The target is a response regulator transcription factor from Eubacteriales.

Target sequence: MEISESGDKIGEKLLMLLNVQQRLVRVRGQVIELTAKEFDILALLLTHPKRVFTYELIMELVWNEDYTFYSKKAVSNHMSNLRKKLKVTPDALDYIKNIVGVGYKFEAL

Starting binder sequence: ESELIRYLKQAEKIIEVTLGIEGEKLPHVILNYESGTEVYAFLEELSKEELQALKEAMKKVYARSHNPSRVIRGAIQYVIDVAEKMISQ

Computed backbone of the complex, before any changes:
Amino acid sequence: MEISESGDKIGEKLLMLLNVQQRLVRVRGQVIELTAKEFDILALLLTHPKRVFTYELIMELVWNEDYTFYSKKAVSNHMSNLRKKLKVTPDALDYIKNIVGVGYKFEAL
Amino acid sequence: ESELIRYLKQAEKIIEVTLGIEGEKLPHVILNYESGTEVYAFLEELSKEELQALKEAMKKVYARSHNPSRVIRGAIQYVIDVAEKMISQ
């Protein structure tokens, strides 16, 4: 309720903080430098935690573009970079799951 | 009236919203105010009255946001939707 000097409320297994206005992400206290597309993908998945987003839907919602035959590659490349950046420690959770042939979903186990 | 509700009624003074993501648990929300005050709202622990106040505060933040992407607006709407679901349970 009051101001906390612990800052980002570092506590349980997860501690991913998404600052909406500054477009910043912290994982376990560390600021993660994301490109604009990487941030938008992460924010999309986080706000629908059980939903599988197809490559086509991610392209449409994040790039605001029609699907092209290059879209799967573009999405998977950004997703690969995003997933690597989220692993801030060896024991970090794999927050984003690849549903092979379909797309991606957020799942923090 | 709880202290949290007093802060939520001052939604025009909220300058930043941060979502805390804790696996499968409901999110928590961190609100930064113009004064430098930081307010924490753990959705799982809020009364229905507090959830209603949070929902209204987030609607005001949503309505006055300048140049937010569709994805960022979706994040604020996500908090509104979770609060509504909990109020109705």

All structures here are generated by a model, and the effects on binding are predicted from them rather than measured.

Trial 1. What happens with Ala75→Tyr, in the binder's third helix?

Result: The mutation is predicted to diminish binding. Ala75 only grazes the target's Val20 and Thr47, and the tyrosine variant cannot be placed reliably on the target. The ring may be too bulky for this spot, though there is no dependable structure to confirm it. The starting design remains the running best.

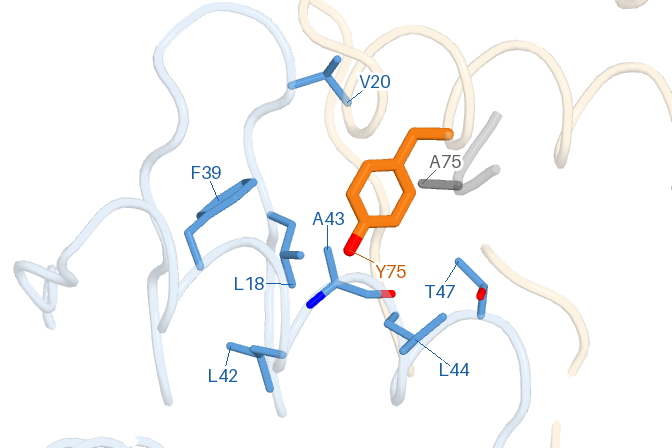
Ala75→Tyr, with the old side chain in gray, the new one in orange, and target residues including Val20, Ala43 and Thr47 in blue. Only one of the repeated predictions is pictured each time, with dashes for its possible hydrogen bonds; the description keeps to bonds found in a majority of the models.

Trial 2. How does Ile15→Pro, in the loop before the binder's first strand, affect the design?

Result: The variant is far more likely to bind, by the model. Both isoleucine and proline merely brush the target's Gln21, but binder Glu16 now rests against that residue, and binder Ala75 settles onto target Val20. Proline restricts the backbone, so it may help by steadying the entry to the strand. This design becomes the running best.

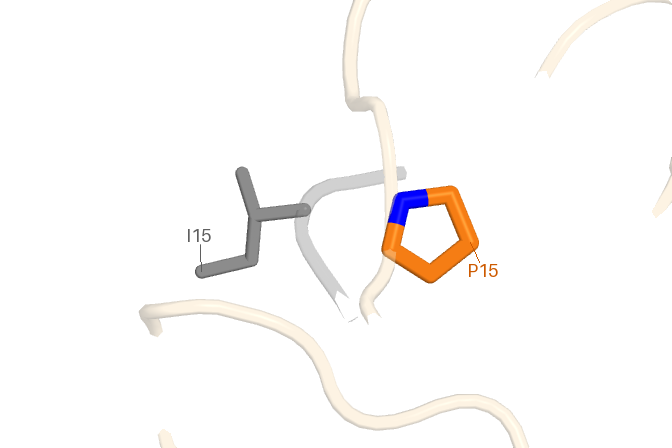
Ile15→Pro, with no target residue near enough to be drawn.

Trial 3. What comes of pairing Glu16→Ser with Ile21→Leu in the binder's first strand?

Result: The pair is computed to be strongly unfavorable and is dropped. Ser16 keeps the hydrogen bond to target Asn19 but loses glutamate's hydrogen bond and packing with target Gln22, perhaps because it is too short. Leu21 retains the contacts with target Met16 and Phe106, adding a backbone hydrogen bond to Leu15 and contact with Ala108. Losing Gln22 is a plausible cost, but the two mutations cannot be judged separately.

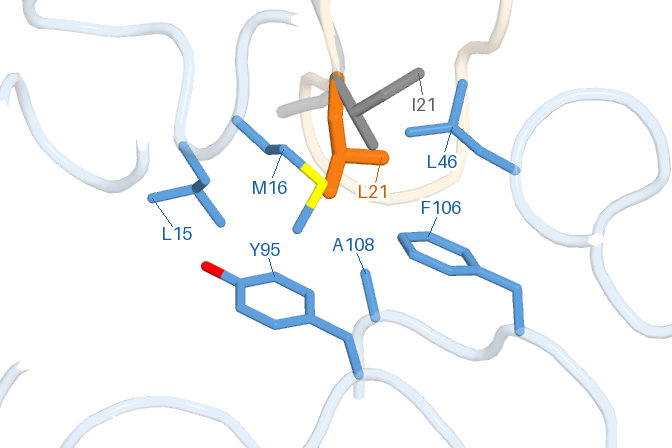
Ile21→Leu among target residues including Leu15, Met16, Phe106 and Ala108.

Trial 4. What does Pro68→Tyr do in the loop before the binder's third helix?

Result: Predicted binding is about the same. Pro68 has no stable partner, whereas tyrosine lies against the target's Val20 and Gln21. Other contacts come and go, with binder Val17 gaining packing against target Val20 and binder Val71 leaving target Phe39, so gains and losses may cancel. The running best keeps Pro68.

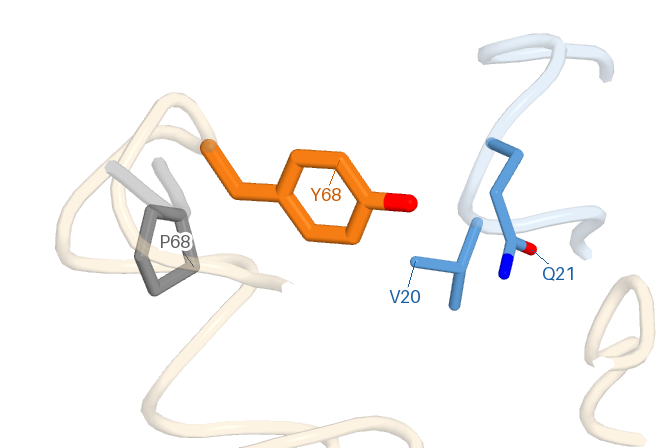
Pro68→Tyr beside target Val20 and Gln21, with the old binder laid onto the new pose.

Trial 5. How does the design fare with Val71→Lys in the binder's third helix?

Result: It is far less likely to bind, by the model, so valine stays. Val71 sits against the target's nonpolar Phe39 and Ala43, and the lysine variant yields no trustworthy arrangement. A likely reason is the cost of pulling a charged group out of water and onto a hydrophobic patch.

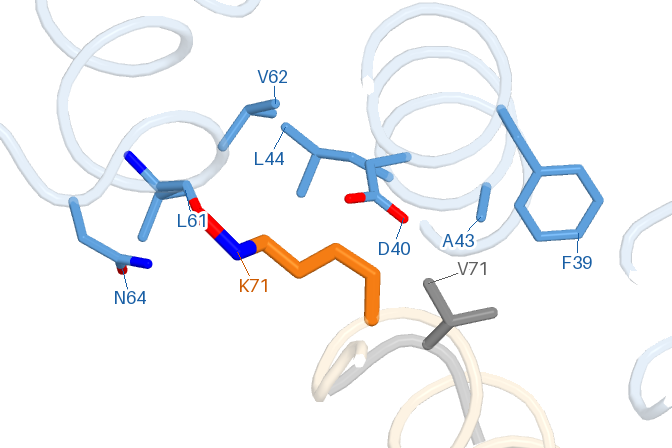
Val71→Lys with target residues including Phe39, Asp40, Ala43 and Leu44.

Trial 6. What is the effect of Leu19→Tyr in the binder's first strand?

Result: This mutation is predicted to diminish binding sharply and is not kept. The backbone hydrogen bond with target Leu18 survives, and the ring adds contact with target Val20 and Thr47. However, binder Ala75 loses target Val20, and binder Val71 trades target Phe39 for Leu44. The ring may be displacing the binder's third helix, a reminder that new contacts can come at a neighbor's expense.

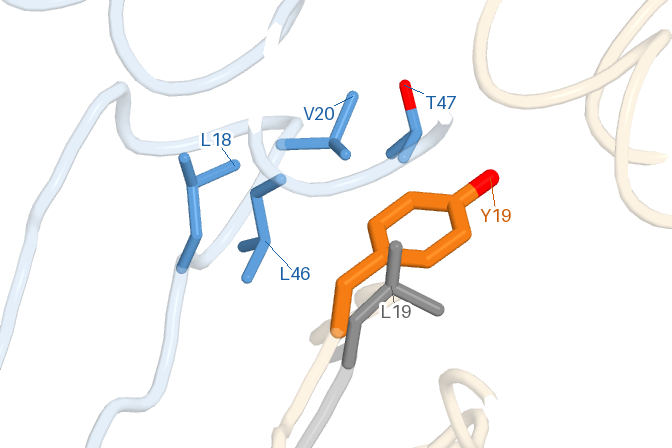
Leu19→Tyr beside target Leu18, Val20, Leu46 and Thr47.

Trial 7. What if the binder takes Glu3→Leu in its first helix and Thr18→Arg in its first strand?

Result: Together they are computed to be highly unfavorable, and neither is carried forward. Glu3 touches target Met1, while Thr18 nestles against target Leu17, Leu18 and Asn19. The model cannot position the double mutant with confidence. Replacing a compact, strand-favoring threonine with a long, charged arginine could disturb the fit, although the mutation at position 3 may also contribute.

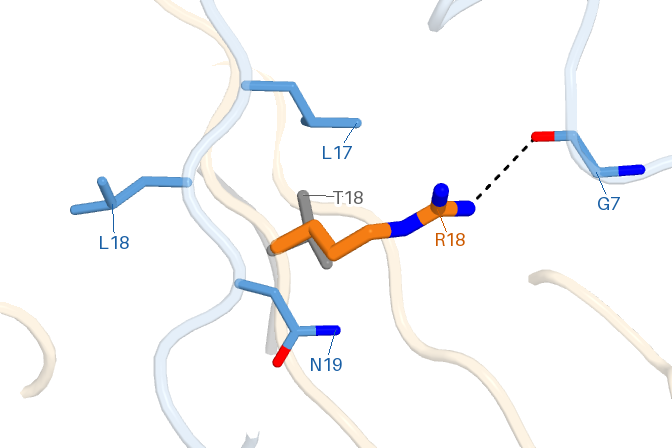
Thr18→Arg near target Gly7, Leu17, Leu18 and Asn19.

Trial 8. What follows from Leu19→Pro in the binder's first strand?

Result: By the model, the binder is much less likely to bind. Leu19 makes a backbone hydrogen bond with target Leu18, and with proline the placement of the binder becomes uncertain. Proline lacks an amide hydrogen and fits poorly within a strand, so it probably disrupts the pairing between the two proteins. Leu19 stays.

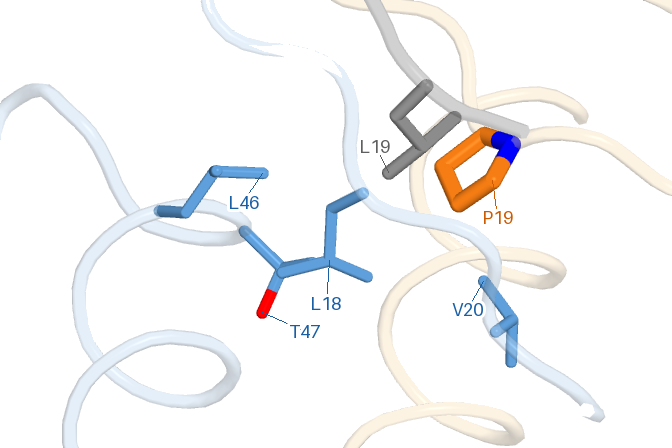
Leu19→Pro laid onto the earlier design's pose, near target Leu18, Val20, Leu46 and Thr47.

Trial 9. How do Val17→Tyr and Glu38→Ile, in the binder's first and third strands, act together?

Result: They are predicted to diminish binding greatly, leaving the running best unchanged. The backbone of Val17 hydrogen-bonds with target Val20 and Gln21, while Glu38 only skims target Ile3. No reliable complex emerges for the variant. Its place in the strand pairing makes position 17 the likelier cause, but this trial does not isolate it.

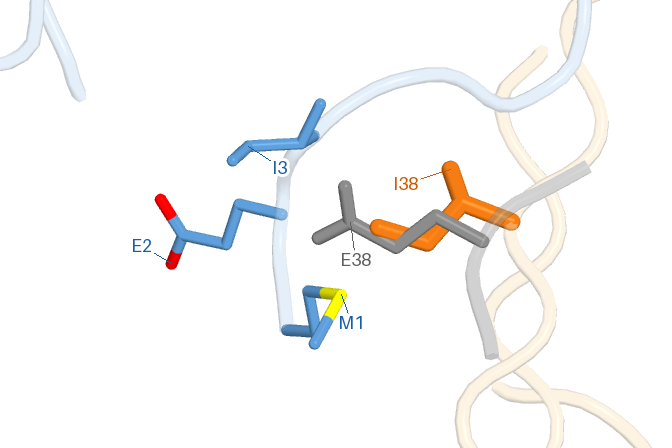
Glu38→Ile next to target Met1, Glu2 and Ile3.

Trial 10. What about Val39→Phe in the binder's third strand?

Result: The mutation is computed to be unfavorable and is set aside. Valine leans on target Ile3, whereas phenylalanine finds no lasting contact despite its size. Binder Glu16 also loses its hydrogen bond to target Asn19. New contacts elsewhere, such as binder Ile72 with target Phe39, apparently do not compensate.

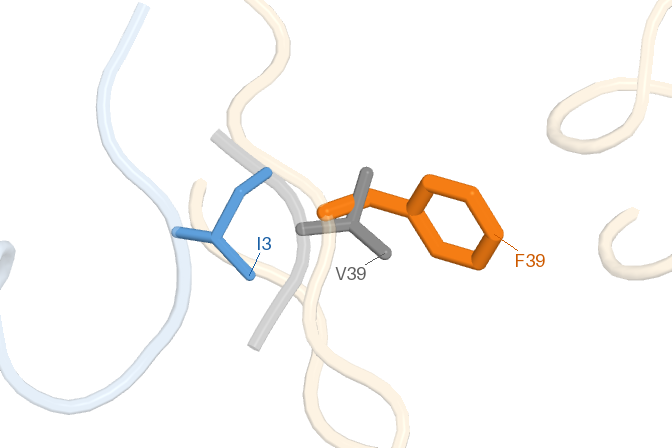
Val39→Phe with target Ile3.

Trial 11. How does Val71→Trp play out in the binder's third helix?

Result: The variant is less likely to bind, by the model. Tryptophan keeps valine's contacts with target Phe39 and Ala43, and also reaches target Val20 and hydrogen-bonds to its backbone. These contacts do not explain the decline, though so large a ring may be awkward to accommodate. The running best retains Val71.

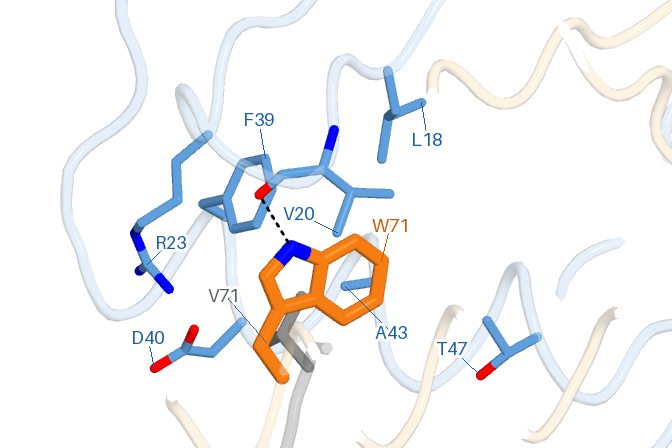
Val71→Trp among target residues including Val20, Phe39 and Ala43.

Trial 12. What happens when Pro68→Tyr in the binder's loop accompanies Ile72→Gln in its third helix?

Result: The pair is predicted to boost binding, and both mutations enter the running best. Where Pro68 had no steady contact, Tyr68 rests against target Gln21 and hydrogen-bonds to it. Gln72 preserves isoleucine's packing with target Val20 and adds hydrogen bonds to that residue's backbone and to target Arg23. Binder Ser69 also gains a hydrogen bond to Arg23. Since Tyr68 alone makes little difference, the gain probably comes from glutamine suiting this partly polar site, either by itself or together with the tyrosine.

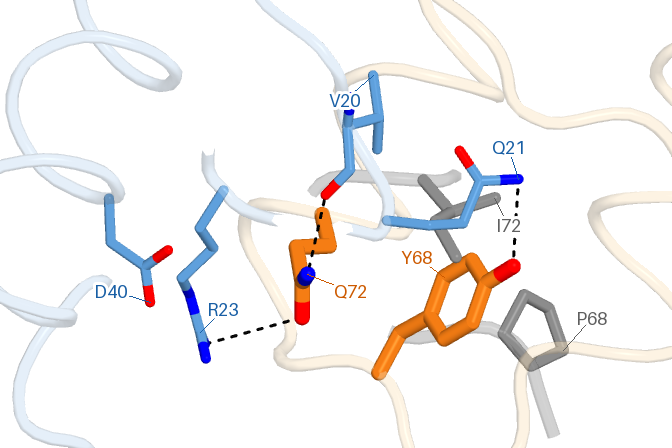
Ile72→Gln and Pro68→Tyr with target Val20, Gln21, Arg23 and Asp40.

Trial 13. Where do Pro15→Ala, before the binder's first strand, and Gln72→Ser, in its third helix, leave the design?

Result: The combination is computed to be very unfavorable and is discarded. Ala15 loses the backbone hydrogen bond that Pro15 makes to target Gln21 in the running best. Ser72 still bonds to the backbone of target Val20, but gives up packing there and its contacts with target Arg23. A looser loop and a shorter side chain could each contribute.

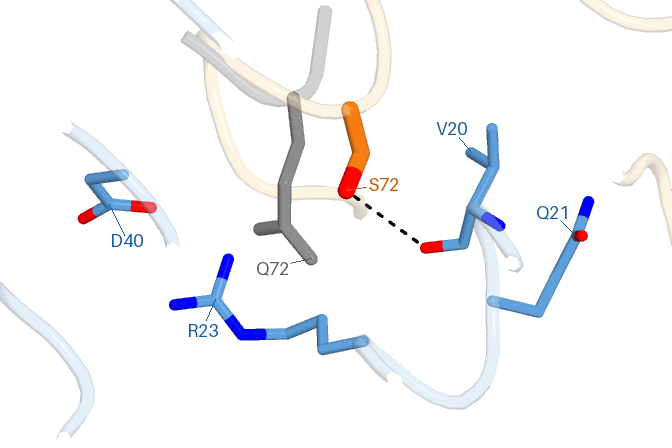
Gln72→Ser facing target Val20, Gln21, Arg23 and Asp40.

Trial 14. What does Ala75→Gly do in the binder's third helix?

Result: It is predicted to diminish binding by a wide margin, so Ala75 remains. Alanine's methyl group meets target Val20, while glycine makes only faint contact with target Thr47. Binder Val17 loses its packing with Val20 too, and binder Ser69 its hydrogen bond to target Asp40. Glycine probably leaves a gap and makes the helix less stable.

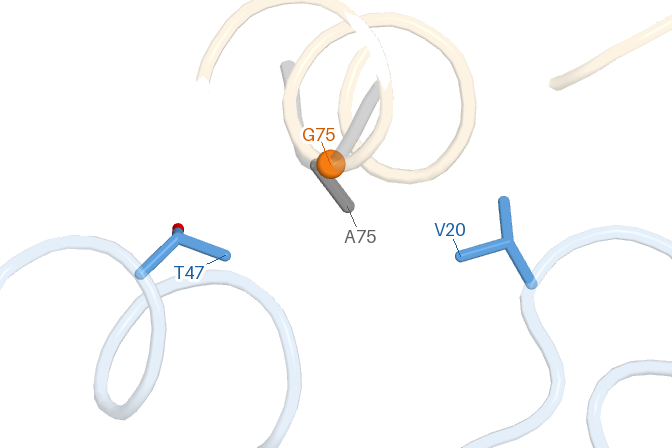
Ala75→Gly near target Val20 and Thr47.

Trial 15. How does the design respond to Glu16→Pro in the binder's first strand?

Result: It becomes far less likely to bind, by the model, and Glu16 is retained. Glutamate hydrogen-bonds to target Asn19 and Gln22, whereas proline hardly reaches Asn19 and Gln21. Binder Pro15 and Tyr68 also lose their hydrogen bonds to target Gln21. As the earlier serine variant hints, this position seems to need a polar side chain with enough reach.

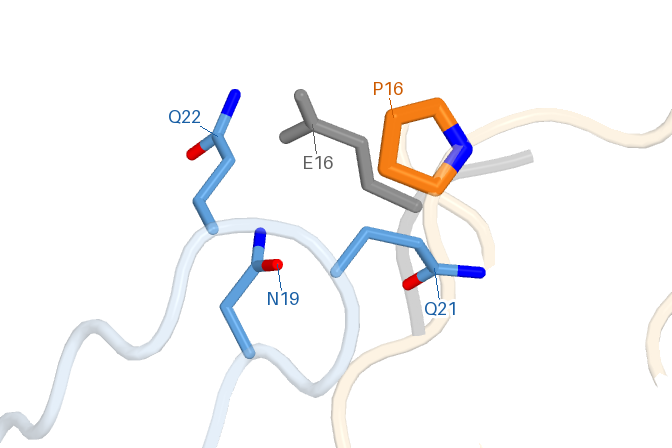
Glu16→Pro beside target Asn19, Gln21 and Gln22.

Trial 16. What is the effect of Glu3→Asp in the binder's first helix?

Result: The mutation is computed to be roughly neutral. The shorter aspartate loses glutamate's contact with target Ile3, and binder Leu4 and Val39 part from target Met1 and Ile3, respectively. This suggests that contacts with the start of the target chain count for little. The running best is unchanged.

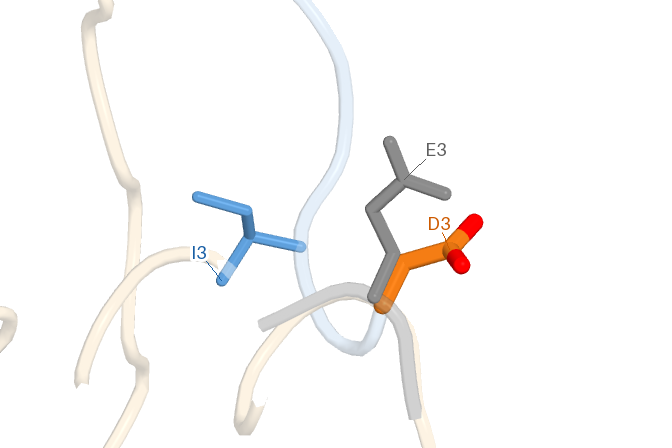
Glu3→Asp with target Ile3.

Trial 17. What comes of Leu4→Pro in the binder's first helix together with Ala75→Leu in its third?

Result: By the model, the variant is about as likely to bind as the running best, and it is not adopted. Pro4 extends leucine's contact with target Met1 to Glu2 and Ile3. Leu75 keeps target Val20 and adds Phe39 and Ala43, but the hydrogen bonds from binder Ser69 to target Asp40 and from binder Gln72 to target Arg23 disappear. Added packing may offset lost polar contacts, though each mutation's share is unknown.

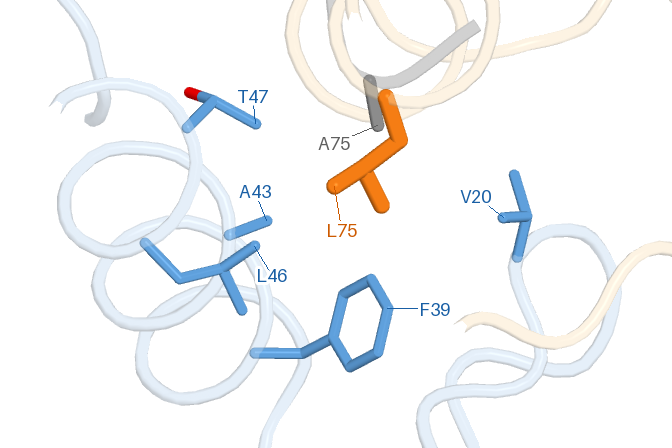
Ala75→Leu among target residues including Val20, Phe39 and Ala43.

Trial 18. What happens with His28→Val in the binder's second strand?

Result: The mutation is computed to be favorable and joins the running best. Histidine only brushes target Leu15, and valine has no steady target contact. Nearby, binder Glu24 gains contact with target Pro49 and a salt bridge with target Lys50, while some packing is lost elsewhere. The benefit looks indirect: valine suits strands and may help position the loop carrying Glu24.

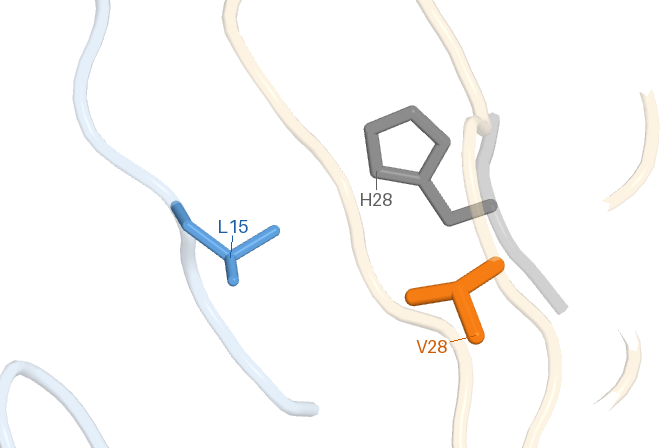
His28→Val near target Leu15.

Trial 19. How do Ile21→Thr and Ile30→Leu, in the binder's first and second strands, affect the design?

Result: They are predicted to diminish binding strongly, and neither is kept. Thr21 retains isoleucine's contacts with target Met16 and Leu46 and adds a backbone hydrogen bond with Leu15. Leu30 loses a marginal contact with target Leu17. Binder Glu24 also leaves target Pro49, and binder Ser69 loses its bond to target Arg23. Polar threonine may suit the hydrophobic surface around Leu46 poorly, but either mutation could be responsible.

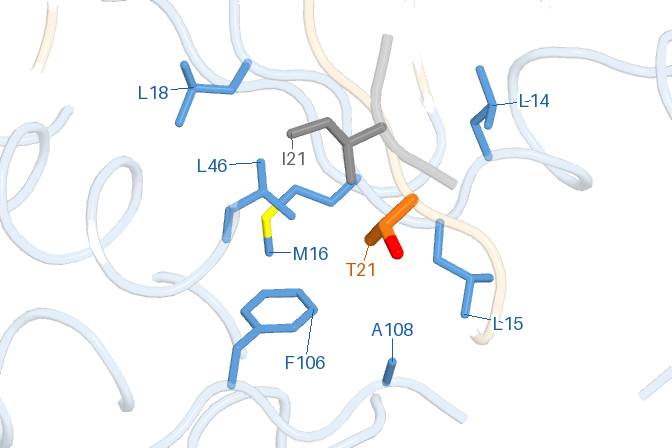
Ile21→Thr with target residues including Leu15, Met16, Leu46 and Phe106.

Which design comes out best overall?

It is the design from trial 18, which carries Ile15→Pro, His28→Val, Pro68→Tyr and Ile72→Gln. By the model, it is far more likely to bind than the starting design, and its interface is predicted with confidence.

Final binder sequence: ESELIRYLKQAEKIPEVTLGIEGEKLPVVILNYESGTEVYAFLEELSKEELQALKEAMKKVYARSHNYSRVQRGAIQYVIDVAEKMISQ

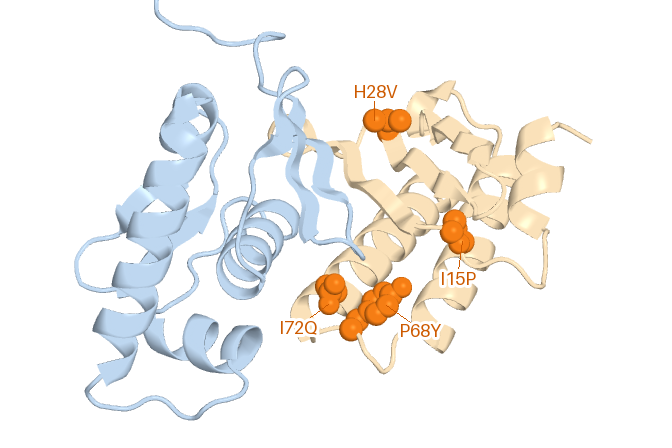
The final complex, with the target in pale blue, the binder in pale orange, and side chains that differ from the start as orange spheres.

What does this target want from a binder?

The predictions favor a binder strand whose backbone pairs with the target, joining binder Val17, Leu19 and Ile21 to target Val20, Leu18 and Met16, respectively. They favor proline just before that strand at position 15, a long polar side chain at 16 to reach target Asn19 and Gln22, and leucine at 19. Keeping the branched side chains at 17, 18 and 21 also looks prudent, although those positions are changed only in pairs of mutations.

On the binder's third helix, the predictions favor compact, nonpolar Val71 against target Ala43 and Ala75 against target Val20, with leucine at 75 tolerated in one combination. Around these, they favor hydrogen-bonding side chains: binder Gln72 for target Val20 and Arg23, accompanied by binder Tyr68 for target Gln21 and binder Ser69 for target Arg23 and Asp40. A strand-friendly valine at binder position 28 appears to help indirectly.

The predictions argue against proline within the binder's pairing strand, aromatic rings at 19, 39, 71 or 75, lysine at 71 and glycine at 75.